A helical tryptophan, set among other aromatic and aliphatic side chains, was the landmark of this site on a type II toxin-antitoxin system RelE/ParE family toxin from Cytophagales. The binder was an 89-residue minibinder.

Target sequence: MTDIYFSQEAEQQLEEIVNYLSENWSEQVKINFLALLADKLQLIVQMPEMYRRSEKREGLRECVLNRQTVLYYKTTPDSIEVVALLSARRGPDE

Starting binder: QTISLENVKLLYISEPFELNGIQYVNLEFDVYIEDEDGDYFLYNNILPLDENGKLTASPIVYPYDYGDIDEYYTIDLEGYTVEDLKKLQ

The two are predicted to dock like this:
């Protein structure tokens, strides 16, 4: 059974997003984001290699949550670590 | 609303995979929408395939801020096979 967990950095980033949504948008927007995240995590657990490898962050795979946020994760034989939740902004070359 | 294919760059197509008896493909694309925030942005959808390997739904893109989920675009790809999609890359 494959475990999934968040790094300390990813937990902080998730908390920042959730607090931002709760304070600046609405409870419903926060709920929708968390449901989206949960759906993506469930897919990653079922099919860890379905998302492409990241070109920007070697050793990680990237899952686009929405226009604002990309989820970065890595896999080991026993587990999946969510490494970061970062802005989906384009890099310098785009 | 529909995004024209000329404003879409298909960047990644996963191998088909099966969940609960249904085949899917993960598509990642670069999308352009002419709006005040407009530039290309990265998006993906996981889409079902029928028994003939054809998409049974079009990708949906929510391009605006978190709270504006009432406005979305589609990319008219229903009926395409994985082989058709590879030609778009």

That tryptophan, W25, formed a largely hydrophobic patch with target Y20, L21, V29 and F33, against which the binder placed a loop. The binder's strands covered a second region around target M50, Y51 and R52, and reached across to target V64 and R67.

All structures and binding outcomes here were computed, and none was measured. Each mutant was built on the parent sequence, meaning the best design so far, and only an improvement replaced it.

## Y40R and Y62F

Binder Y40, on strand 4, had no stable partner, and loop residue Y62 grazed target R67. In the double mutant, predicted recognition of the target was intact. R40 found no partner either, and F62 kept the glancing contact, so the hydroxyl at 62 seemed dispensable.

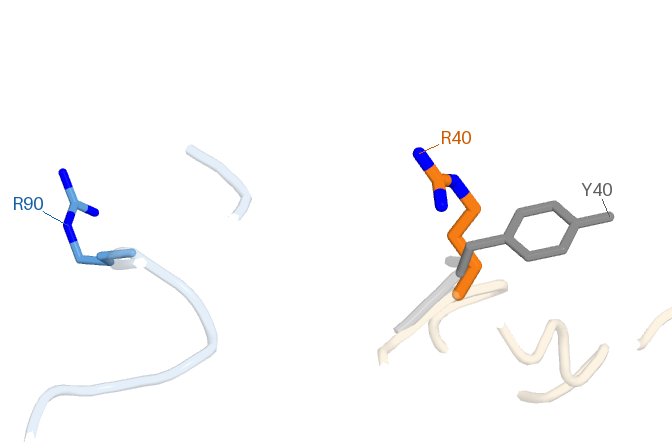
Y40R is shown with target R90, with the old side chain gray, the new one orange and the target blue. Each close-up shows one of several predicted models, with close polar atoms joined by dashes; some don't hold up in repeat predictions, and the text doesn't count them.

## L19I

Binder L19, on strand 2, rested against target Q46. Here L19I kept predicted binding steady. Isoleucine only brushed Q46, while binder D37 gained a salt bridge to target R89. Close packing at 19 apparently mattered little.

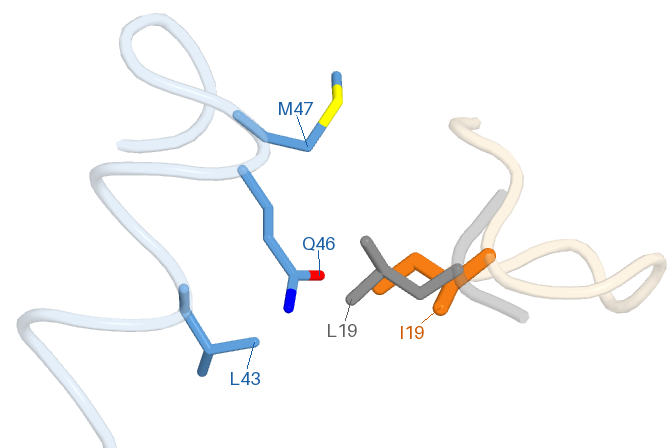
L19I is shown with target L43, Q46 and M47.

## Y62G

This mutation removed the loop ring that grazed target R67. The modelled interaction suffered, and the mutant could not be placed reliably on the target. Since phenylalanine had been tolerated, the ring may have supported a loop shape that flexible glycine could not hold.

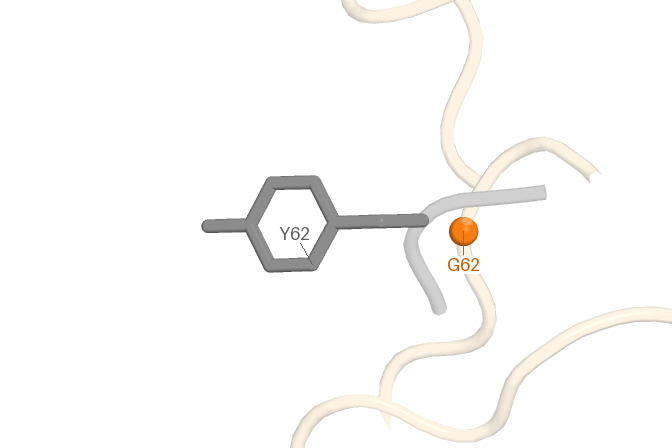
Y62G is shown, with no target residue near enough to draw.

## Y66W

Binder loop residue Y66 lay against target Y20, L21, W25, V29, F33 and Q68 and hydrogen-bonded to T69. Predicted affinity after Y66W stood above that of the parent sequence, and the mutation was carried forward.

Tryptophan kept target L21, W25, F33 and Q68 but gave up the other contacts, including the hydrogen bond. Binder D37 also paired with target R89. The broader indole ring probably suited the hydrophobic patch well enough to outweigh those losses.

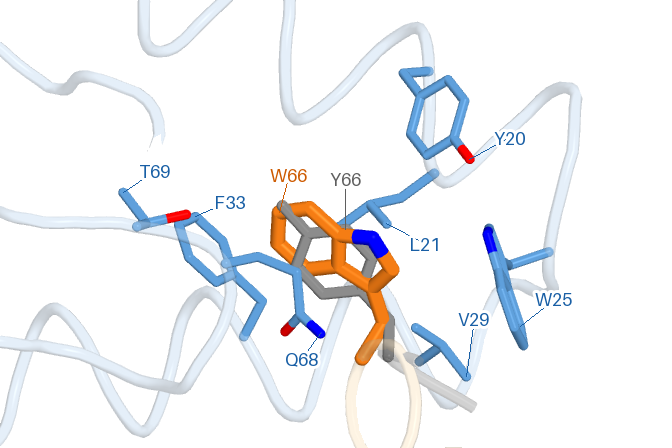
Y66W is shown with target Y20, L21, W25, V29, F33, Q68 and T69.

## D68S

Binder D68 sat in a loop without lasting target contact. In the D68S mutant, computed recognition was unchanged. Serine was equally unengaged, and a new backbone hydrogen bond from binder Y64 to target Q68 brought no evident gain.

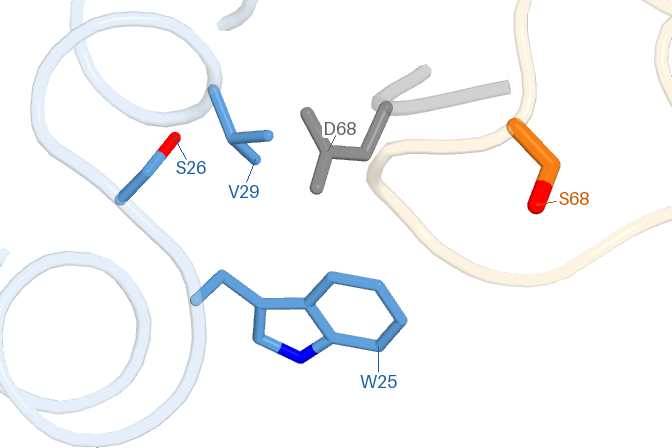
D68S is shown with target W25, S26 and V29.

## L19E

An acid replaced the binder leucine beside target Q46. Here L19E left expected binding steady. Glutamate merely skimmed target L43, while binder Y12 gained contacts with target E49 and M50, and binder Y64 with target Q68. Tolerance of both isoleucine and glutamate suggested an exposed rim position.

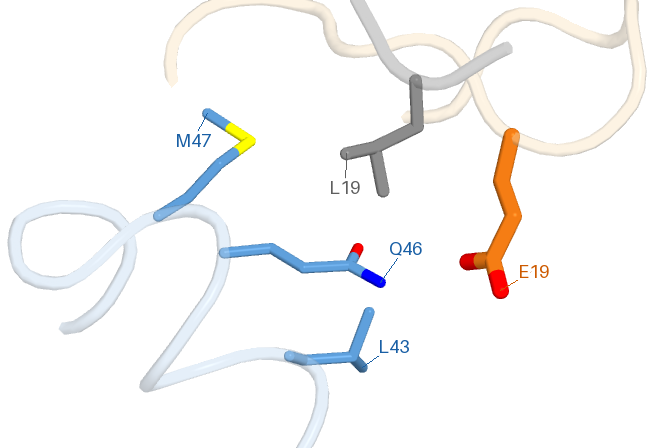
L19E is shown with target L43, Q46 and M47.

## L11Y

Binder L11, on strand 1, lightly touched target R52. The predicted interaction with the L11Y mutant suffered. Tyrosine engaged R52 no better, and neighboring Y12 lost its hydrogen bond to the target M50 backbone and its packing against Y51. Binder N26 also lost packing against M50. The bulkier ring may have disturbed the seating of these strands.

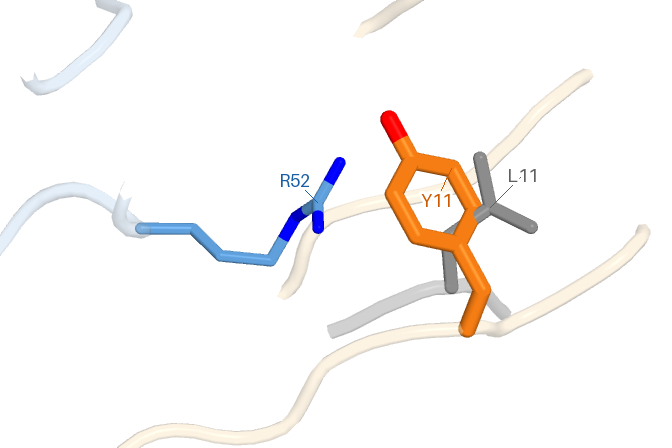
L11Y is shown with target R52.

## D65E

Binder loop residue D65 made only a glancing contact with target Q68 in this parent sequence. Computed affinity after D65E stood level with the parent's. Glutamate brushed target R67 instead, while binder D37 and Y43 lost their contacts with target R89 and N66, respectively. Keeping the negative charge may have made the extra length acceptable.

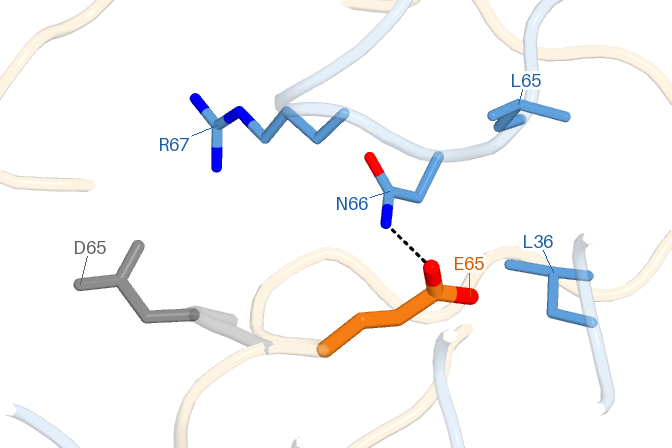
D65E is shown with target L36, L65, N66 and R67, with the old binder laid onto the new pose.

## N44D and I46R

On binder strand 4, N44 grazed target K40, Y51 and V64, and I46 leaned on target M50. In the double mutant, predicted recognition was poorer. D44 formed a salt bridge with K40 and R46 lay against target L43, but binder N26 lost its hydrogen bond to the M50 backbone. Placing charges beside a largely nonpolar surface may have cost more than the bridge returned, though neither mutation was tested alone.

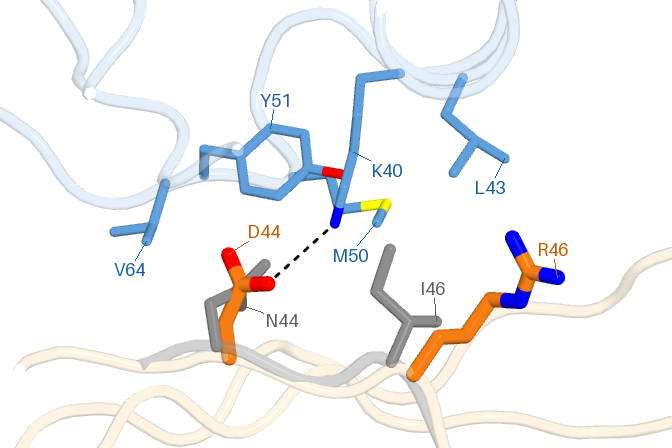
N44D and I46R are shown with target K40, L43, M50, Y51 and V64.

## L19I and W66P

Binder L19 met target Q46, and W66 covered target L21, W25, F33 and Q68. Here the pair lowered predicted binding sharply. Proline retained only L21 and W25, I19 made faint contacts, and binder Y12 lost its hold on target M50 and Y51. Because L19I had been harmless in an earlier parent, the likelier cause was exchanging a broad ring for a small residue that constrains the backbone.

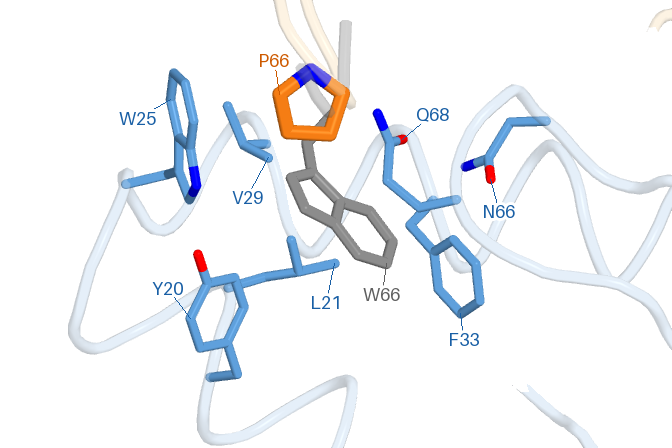
W66P is shown with target Y20, L21, W25, V29, F33, N66 and Q68.

## F41H

Binder F41, on strand 4, lay against target R67. The modelled interaction benefited from F41H, which joined Y66W in the parent sequence.

Histidine preserved the packing and added a hydrogen bond to R67. A neutral imidazole offers both a flat face and an acceptor nitrogen, which plausibly suited arginine better than a phenyl ring did. Elsewhere, binder N44 and Y64 gained contacts with target V64 and Q68, although some others lapsed, including binder D37's salt bridge.

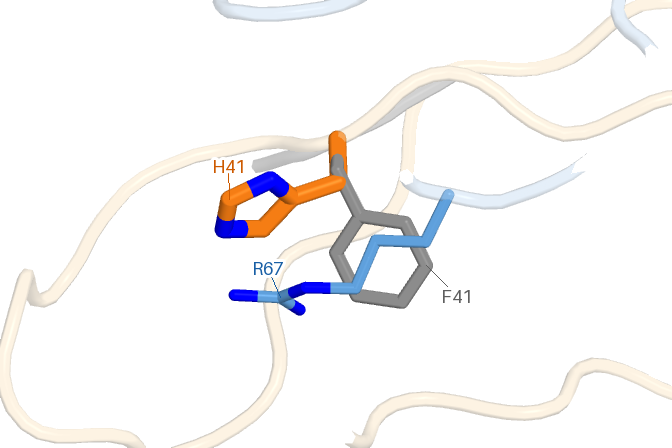
F41H is shown with target R67.

## D65K

In the new parent sequence, binder D65 rested on target W25. Predicted affinity after D65K stood below the parent's. Lysine lay against target R67 and Q68 instead, and binder Y12 lost contacts with target M50 and Y51. Since glutamate had been tolerated, positive charge near R67 was a likelier problem than length.

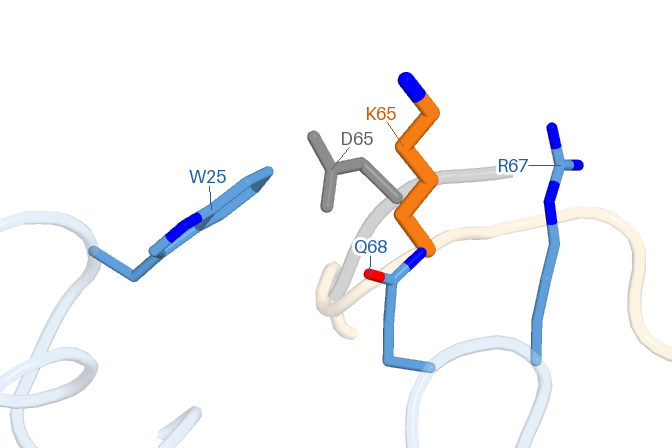
D65K is shown with target W25, R67 and Q68.

## I60K and D65K

Binder loop residue I60 had no stable target partner, while D65 touched target W25. In this mutant, computed recognition was poorer. K60 made no lasting contact, K65 lay against target Q68, and binder Y64 lost its backbone hydrogen bond to Q68. D65K had been harmful alone, and the second lysine did not rescue it.

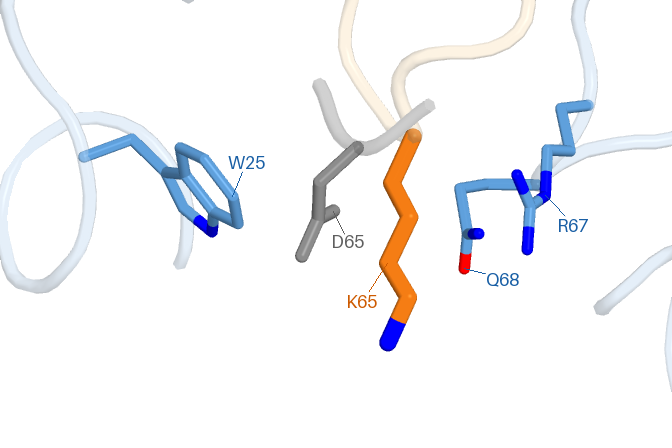
D65K is shown in the double mutant with target W25, R67 and Q68.

## S58P

Binder S58 occupied a loop and did not engage the target consistently. Here S58P lowered expected binding. Proline found no partner either, yet hydrogen bonds from binder Y12 to target M50 and from binder Y64 to target Q68 disappeared. Local contacts did not explain this, but a restricted backbone might have acted indirectly.

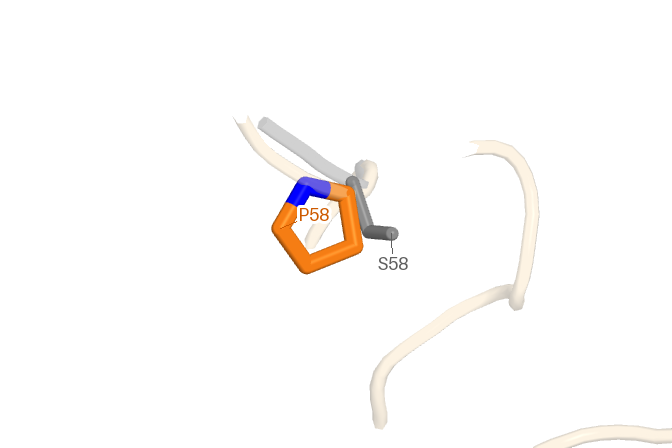
S58P is shown, with no target residue near enough to draw.

## L42P and Y80F

Binder L42, on strand 4, skimmed target V64, and loop residue Y80 had no steady partner. The predicted interaction with this mutant suffered, although P42 packed against V64 and F80 stayed unengaged. Proline lacks the amide hydrogen used in strand pairing and may have distorted the sheet, but the two effects were not separated.

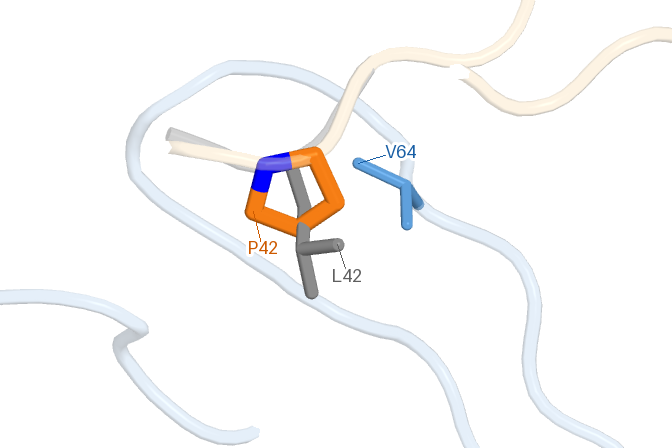
L42P is shown with target V64.

## I46L and D68S

Binder I46 leaned on target M50, while D68 had no lasting contact. Computed affinity after these mutations stood above that of the parent sequence, and both were kept.

Leucine packed against target L43 instead, and S68 remained free. Binder S14 now met target M50, binder E28 packed against target R52, and binder N44 hydrogen-bonded to the target V64 backbone. D68S had been neutral in an earlier parent, which hinted that leucine's different branching let the sheet settle better, though I46L was never tested alone.

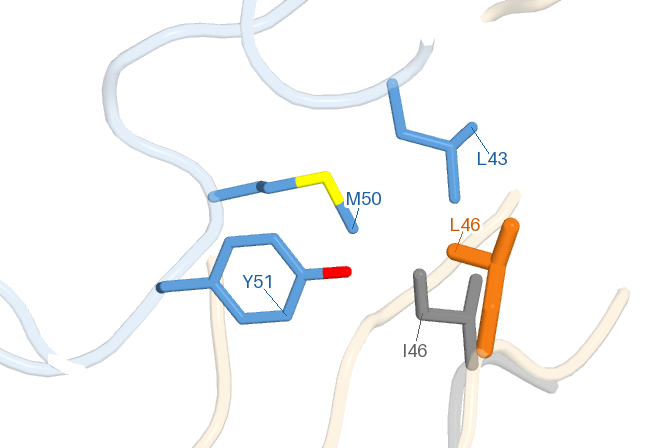
I46L is shown with target L43, M50 and Y51.

## What the predictions favored

The best design carried F41H, I46L, Y66W and D68S. Its interface was modelled with confidence, and its predicted binding was far better than the starting binder's.

Final binder: QTISLENVKLLYISEPFELNGIQYVNLEFDVYIEDEDGDYHLYNNLLPLDENGKLTASPIVYPYDWGSIDEYYTIDLEGYTVEDLKKLQ

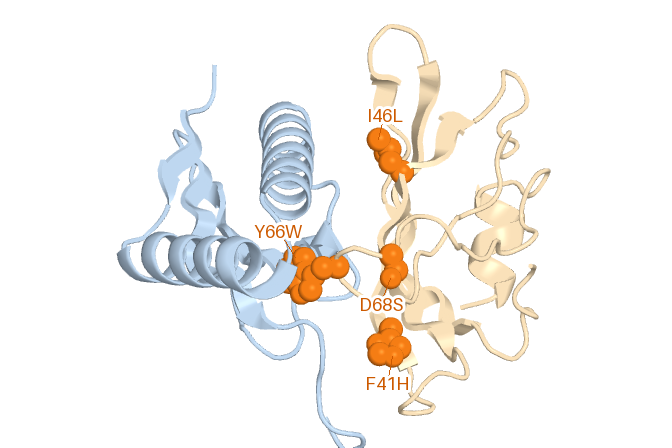
The final complex is shown with the target pale blue, the binder pale orange and the side chains that differ from the start as orange spheres.

The predictions favored a large aromatic at binder position 66 against the target's W25 patch, and a hydrogen-bonding ring at 41 against target R67. On strand 4, the best design had neutral, polar N44 by target V64 and aliphatic L46 by target L43. Binder Y12, F17 and N26 held the target's M50 loop, and every mutant that lost Y12's hydrogen bond there fared worse. Binder acids E28, D35 and D37 paired with target R52, R67 and R89, respectively, although these positions were never varied.

Binder positions 19 and 68 tolerated the substitutions tried, while the models preferred a ring at 62 and an acid at 65. They disfavored tyrosine at 11, glycine at 62, lysine at 65, the charged pair at 44 and 46, and every mutant carrying a new proline, whether at 42, 58 or 66.